User: The target is a phage protein from Bacteroidota, or possibly one domain of it: MPQILTQKEVTDLLGSKVGRRRKAIFFGKEIESLKKGEGLLITHKEWKDTTKLKTKPSTYYYNKYNKDSKNKILSIASVVDDYLLTKMV

The starting binder is a nanobody: QVQLVESGGGSVQAGGSLRLSCAASGQVSSVRLFGWFRQAPGKEREGVAALRTARGSTYYADSVKGRFTVSLDNAKNTVYLQMNSLKPEDTALYYCAAMDFSIVNFLNPERYGYWGQGTQVTVSA

In silico complex, binder last:
């Protein structure tokens, strides 16, 4: 059934959905498409240009995936000119 | 999103050369991997060569190393496969494929999302 919302309810719903719960993870779609054991290659240049971060990928993805998990979700390594992101689970 | 059209297939005698072309159109700037694949009658599709667009790094199946060269002309958005010293066992339908990201195992056809129609290469003894 469709609902008719008051102006306040629309504002509250939009506020609760915007920005606070979901921040796009850099390369998140690609990472989530990986199967266990697959690795994604991102060049050092792609990382710098896409993210504009000074933070290393290992620190960034630890905070996004591994910090609160019992199991390592993503492994990050530097290989030649790339970061290799390996799906662990 | 990305369309791929192969050309340049044909018949050639063993020892001969052919150059295949793959014209890419659409959102080509998003492509991170181009691949060439082939399928002979009664066999599984196999990877032949791949090229990463970021640095032009190339990868080859052992059976074609030293004989085949993959390259990219960014100005024409065209990928080439130069095939030299052709053998009868190179006879197959050759496909161009592309992917929006680089996954290790560059010659795995299952990961490529965009495919051309194929172009036939026939090598006679």
């Amino acid at each position: 059934m469709p609902q008719i919302l008051t102006q306040k309810e629309v504002t509250d719903l939009l506020g609760s959905k915007v920005g606070r719960r979901r921040k796009a993870i850099f390369f998140g779609k690609e990472i989530e498409s990986l199967k266990k054991g697959e690795g994604l290659l991102i060049t050092h240049k792609e990382w710098k240009d896409t993210t504009k971060l000074k933070t290393k990928p290992s620190t960034y993805y630890y905070n996004k995936y591994n910090k609160d998990s019992k199991n390592k979700i993503l492994s990050i390594a530097s290989v030649v000119d790339d970061y290799l992101l390996t799906k662990m689970v | 999103q990305v369309q791929l059209v192969e050309s340049g297939g044909g018949s050639v005698q063993a020892g001969g050369s052919l150059r295949l072309s793959c014209a890419a159109s659409g959102q080509v700037s998003s492509v991170r991997l181009f691949g060439w694949f082939r399928q002979a009658p009664g066999k599984e599709r196999e990877g032949v060569a791949a090229l990463r667009t970021a640095r032009g790094s190339t990868y080859y199946a052992d059976s074609v190393k030293g004989r085949f060269t993959v390259s990219l002309d960014n100005a024409k958005n065209t990928v080439y496969l130069q095939m030299n010293s052709l053998k009868p066992e190179d006879t197959a339908l050759y496909y161009c494929a592309a992917m929006d990201f680089s996954i290790v195992n560059f010659l795995n056809p299952e990961r490529y999302g965009y495919w051309g129609q194929g172009t036939q290469v026939t090598v006679s003894a």

How does it sit?

Expert: Nothing here is measured; all structures and effects on binding are model predictions. Numbering is sequential along each chain, not by antibody convention.

In CDR3, binder Ser102 and Val104 pair backbone to backbone with target Leu41 and Gly39, along a strand. Hydrophobic side chains surround this pairing, and binder arginines form salt bridges with target Glu38, Glu46, Asp81 and Asp82.

User: Is binding impaired by R32Y and R52E?

Expert: Binder Arg32, in CDR1, pairs with target Glu46; binder Arg52, in CDR2, meets target Leu41 and Asp82. Yes, predicted binding is impaired, so the start remains the running best. No reliable pose emerges, plausibly because both salt bridges go and glutamate faces an acid.

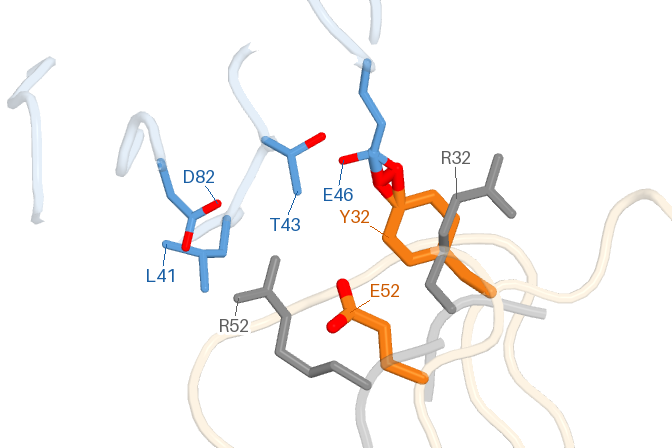
R32Y and R52E near target Leu41, Glu46 and Asp82, with old side chains gray, new ones orange and target residues blue. Here and below, any dashes link polar atoms that lie close in one sampled model; the text follows the consensus of the predictions, so the two can differ.

User: Is the F101Y, S102Y design predicted to bind more strongly?

Expert: Binder Phe101 rests against target Glu30 and Leu40, beside binder Ser102's backbone bond. No, it appears to bind more weakly. Its placement is uncertain; tyrosines may crowd the pairing.

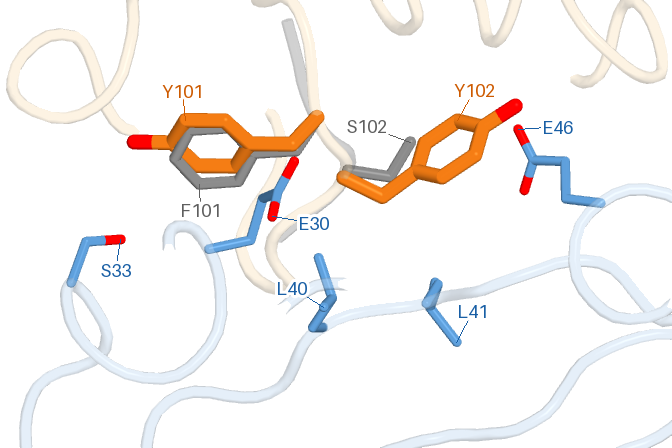
F101Y and S102Y near target Glu30, Leu40 and Leu41.

User: After S57T and S102A, does the nanobody bind more or less avidly?

Expert: Binder Ser57, in CDR2, has no lasting contact, while Ser102 bonds to target Leu41. More avidly, the model suggests, making this the running best. Binder Thr57 stays free and Ala102 keeps the backbone bond, so contacts don't explain the gain.

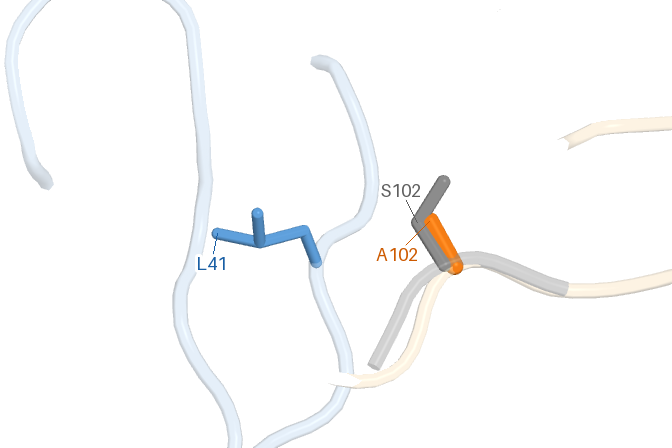
S102A beside target Leu41.

User: Is binding impaired by adding R55V and A102F?

Expert: Binder Arg55, in CDR2, now grazes target Asp81, and Ala102 bonds to target Leu41. Yes, severely, by prediction. No clear pose forms; perhaps phenylalanine is too bulky beside the strand.

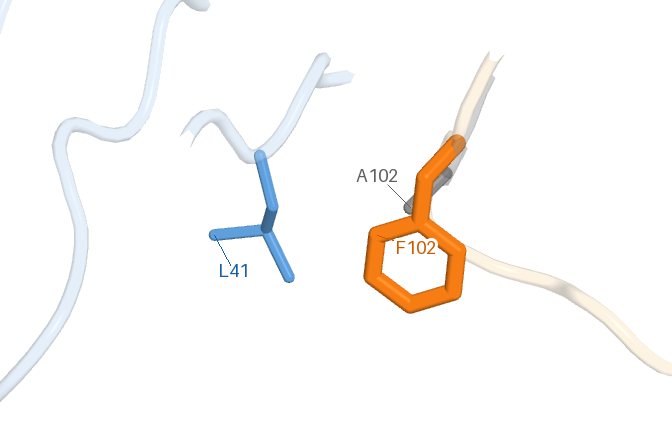
A102F beside target Leu41.

User: Is the A102L, V104E design predicted to bind more strongly?

Expert: Binder Ala102 and Val104 make the backbone pairing, with valine lying against target Gly39 and Leu41. No, predicted binding is weaker. The pose is unresolved, but a charge probably suits that leucine poorly.

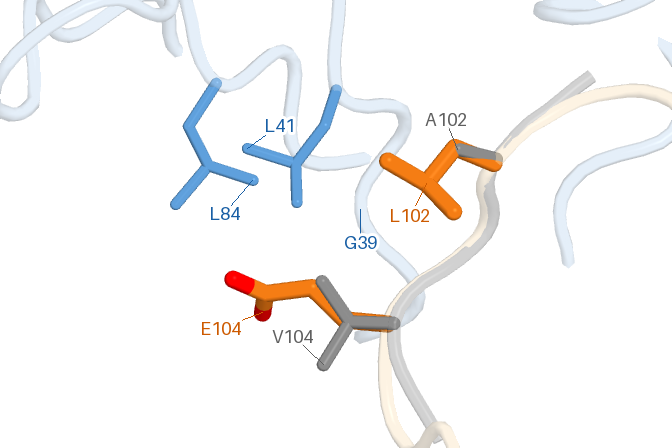
A102L and V104E near target Gly39, Leu41 and Leu84.

User: After R52L and I103N, is binding more or less avid?

Expert: Binder Arg52 meets target Leu41 and Asp82; binder Ile103 touches target Leu34 and Glu38. Far less avid, the prediction says, with no dependable pose. Losing a salt bridge and hydrophobic contact together could explain it.

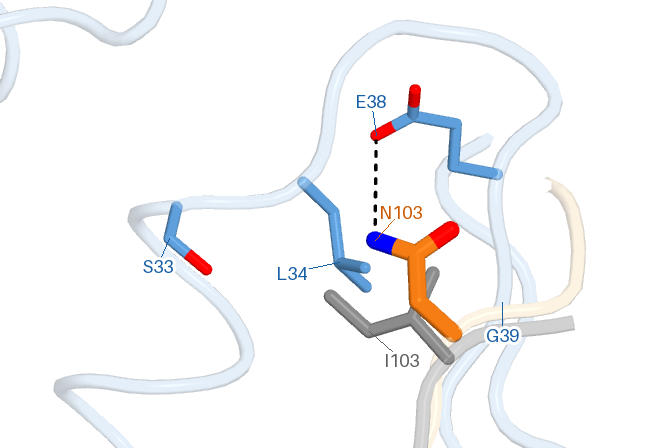
I103N near target Leu34, Glu38 and Gly39.

User: Is binding impaired by F101G and R111Y?

Expert: Binder Phe101 covers target Glu30 and Leu40; Arg111, also in CDR3, hydrogen-bonds to target Ser33 and pairs with target Glu38. Yes, predicted binding is greatly impaired. The binder finds no settled position, possibly for want of both that cover and the charge.

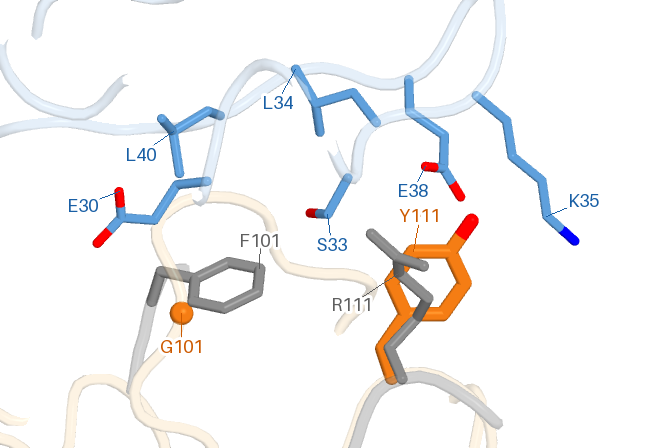
F101G and R111Y, overlaid on the earlier pose, near target Glu30, Ser33, Glu38 and Leu40.

User: Is the F101I, F106V design predicted to bind more strongly?

Expert: Binder Phe101 lies against target Glu30 and Leu40, and CDR3's Phe106 against target Leu41. No, it appears comparable, and the running best stays. Binder Ile101 keeps those neighbors, suggesting a ring is dispensable there. Val106 loses steady contact, and binder Ile103 and Arg111 shed contacts too, at no evident net cost.

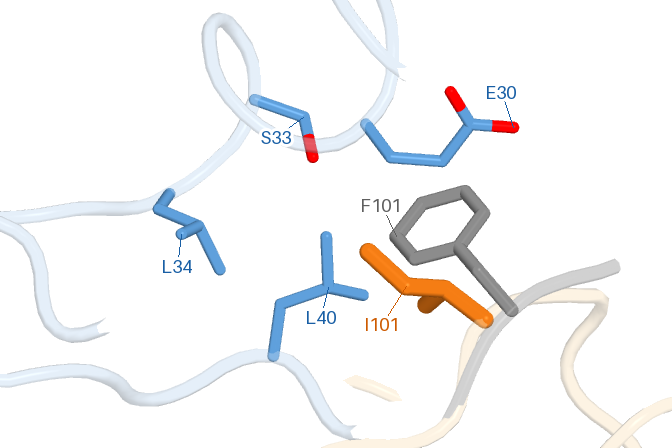
F101I near target Glu30 and Leu40.

User: After F101L and R111T, is binding more or less avid?

Expert: Binder Phe101 meets target Glu30 and Leu40, and Arg111 holds target Ser33 and Glu38. Less avid, as modelled, with an uncertain pose. Threonine probably cannot replace arginine's reach and charge, though leucine may also contribute.

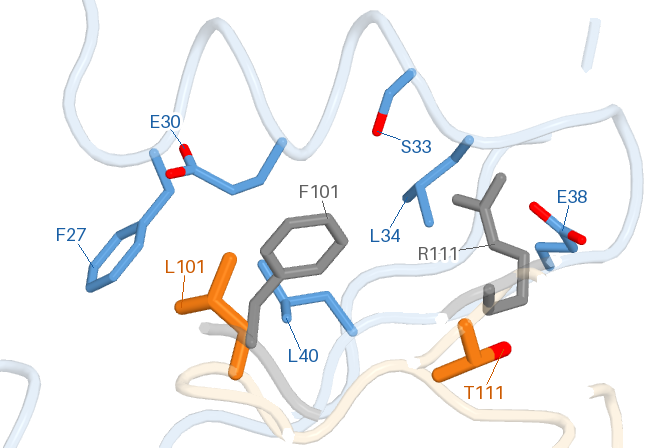
F101L and R111T near target Glu30, Ser33, Glu38 and Leu40.

User: Is binding impaired by R32Y and R55H?

Expert: Binder Arg32 pairs with target Glu46, while Arg55 skims target Asp81. Yes, impairment is predicted. No trustworthy pose results, perhaps because less positive charge faces these acids.

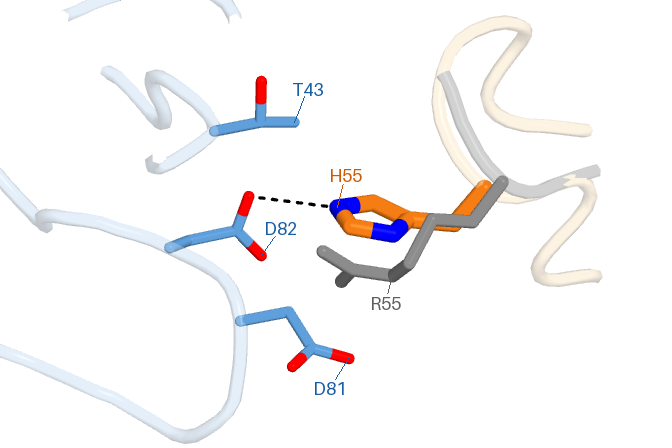
R55H near target Thr43, Asp81 and Asp82.

User: Is the R55K, R111H design predicted to bind more strongly?

Expert: Binder Arg55 hardly reaches target Asp81; Arg111 bonds to target Ser33 and Glu38. Yes, it is predicted to, and it becomes the running best. Binder Lys55 forms salt bridges with target Asp81 and Asp82. Binder His111 leans on target Ser33 and Glu38, hydrogen-bonding to the latter, as binder Asn108 now does, while Ile103 loosens. The new polar contacts may explain the gain, but neither edit is isolated.

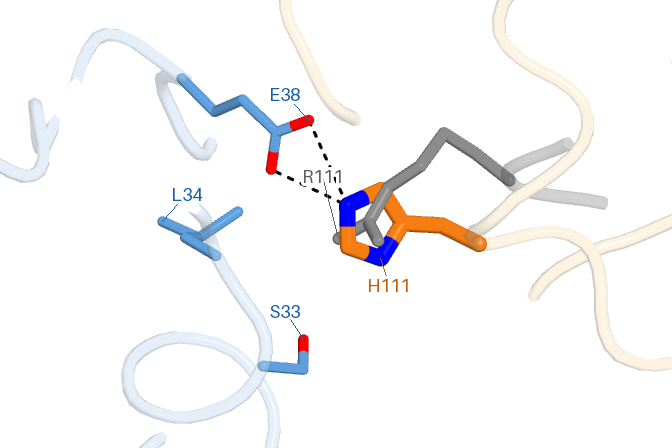
R111H near target Ser33, Leu34 and Glu38.

User: After A102S and L107F, is binding more or less avid?

Expert: Binder Ala102 bonds to target Leu41; CDR3's Leu107 has no stable partner. Much less avid, by prediction. Serine keeps the backbone bond, phenylalanine gains no steady contact, and binder Lys55 settles against target Asp81, so contacts leave the drop unexplained.

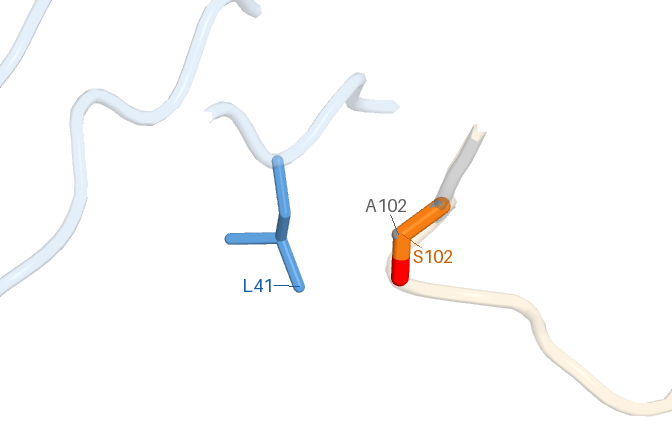
A102S beside target Leu41.

User: Is binding impaired by R52G and F101P?

Expert: Binder Arg52 engages target Leu41 and Asp82, and Phe101 target Glu30 and Leu40. Yes, heavy impairment is expected, with no clear pose. Glycine removes a salt bridge, and proline may distort the adjoining backbone pairing.

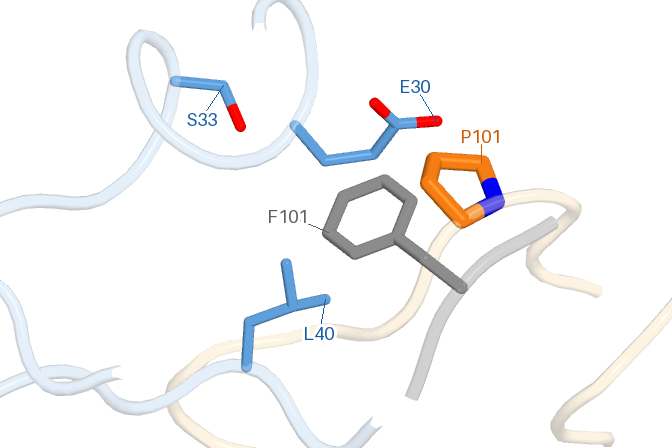
F101P, overlaid on the earlier pose, near target Glu30, Ser33 and Leu40.

User: Is the F101T, I103F design predicted to bind more strongly?

Expert: Binder Phe101 covers target Glu30 and Leu40; Ile103 now just brushes target Leu34, Gly39 and Leu41. No, predicted binding is far weaker. Placement is unreliable; threonine may cover too little while phenylalanine crowds the strand.

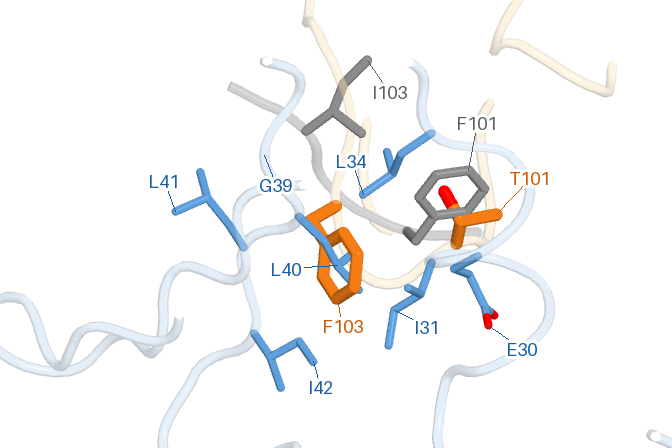
F101T and I103F, overlaid on the earlier pose, near target Glu30, Leu34 and Leu40.

User: After R32K and H111Q, is binding more or less avid?

Expert: Binder Arg32 pairs with target Glu46, and His111 meets target Ser33 and Glu38. Far less avid, the model indicates, with no settled pose. Charge and hydrogen-bonding ability survive, so side-chain shape may matter.

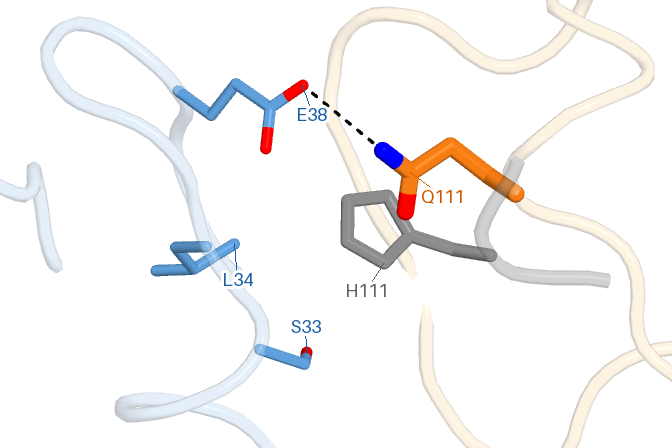
H111Q near target Ser33, Leu34 and Glu38.

User: Is binding impaired by I103T and N105P?

Expert: Binder Ile103 lightly touches target Leu34, Gly39 and Leu41; CDR3's Asn105 has no consistent contact. Not at all; predicted binding is enhanced, giving a new running best. Binder Thr103 grazes target Leu34 and Gly39, Pro105 grazes target Glu38, and Val104 stops leaning on target Gly39. These contacts explain little, though proline might stiffen the loop favorably.

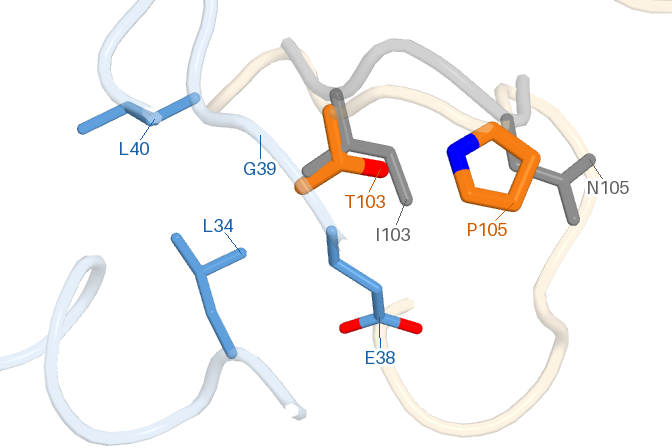
I103T and N105P near target Leu34, Glu38 and Gly39.

User: Is the R52K, E110P design predicted to bind more strongly?

Expert: Binder Arg52 meets target Leu41 and Asp82; CDR3's Glu110 pairs with target Lys35. No, it is expected to bind far more weakly. Binder Lys52 keeps the salt bridge but leaves target Leu41, Pro110 has no steady partner, and Lys55 loses target Asp82. These losses probably add up.

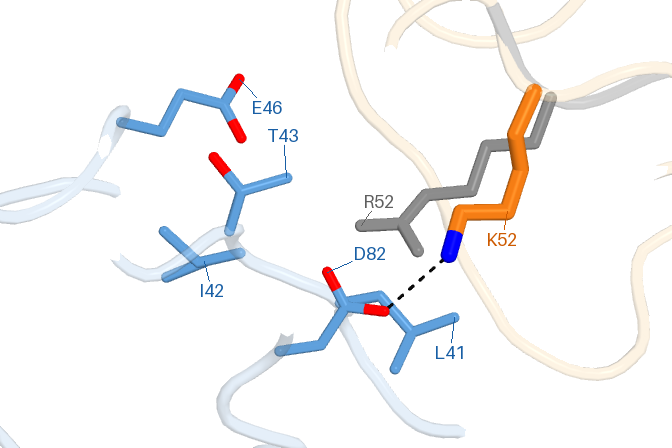
R52K near target Leu41, Thr43 and Asp82.

User: Which design is best overall?

Expert: The one carrying R55K, S57T, S102A, I103T, N105P and R111H: QVQLVESGGGSVQAGGSLRLSCAASGQVSSVRLFGWFRQAPGKEREGVAALRTAKGTTYYADSVKGRFTVSLDNAKNTVYLQMNSLKPEDTALYYCAAMDFATVPFLNPEHYGYWGQGTQVTVSA

Its predicted binding is far better than the start's, with moderate confidence in the interface.

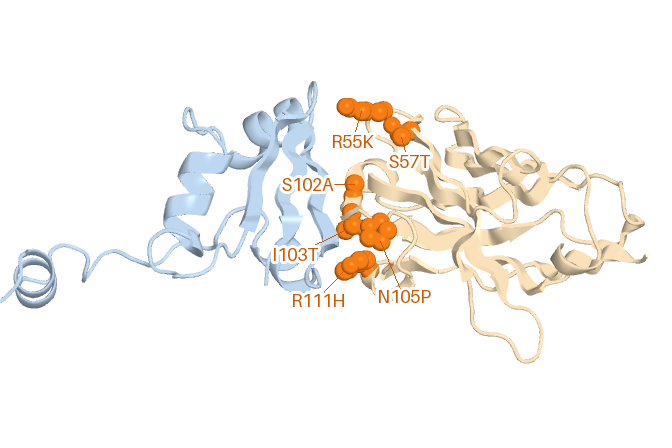
The final complex, target pale blue and binder pale orange, with changed side chains as orange spheres.

User: What does this target want from a binder?

Expert: The predictions favor backbone pairing with target Gly39 and Leu41, using a small residue at binder position 102, preferably alanine, and hydrophobic valine at 104. Binder position 101 suits phenylalanine, or perhaps isoleucine, against target Glu30 and Leu40; binder Phe106 seems less critical.

Around that core, they favor binder Arg32 facing target Glu46, Arg52 and Lys55 facing the target's Asp81 and Asp82 patch, His111 and Asn108 at target Glu38, and Glu110 at target Lys35, with Thr103 and Pro105 in the binder's loop.

They disfavor designs with bulk at binder position 102, acid at 52 or 104, or glycine, proline or polar residues at 101, and even lysine may not replace binder Arg32 or Arg52. Because the edits come in pairs, each single-position preference remains an inference.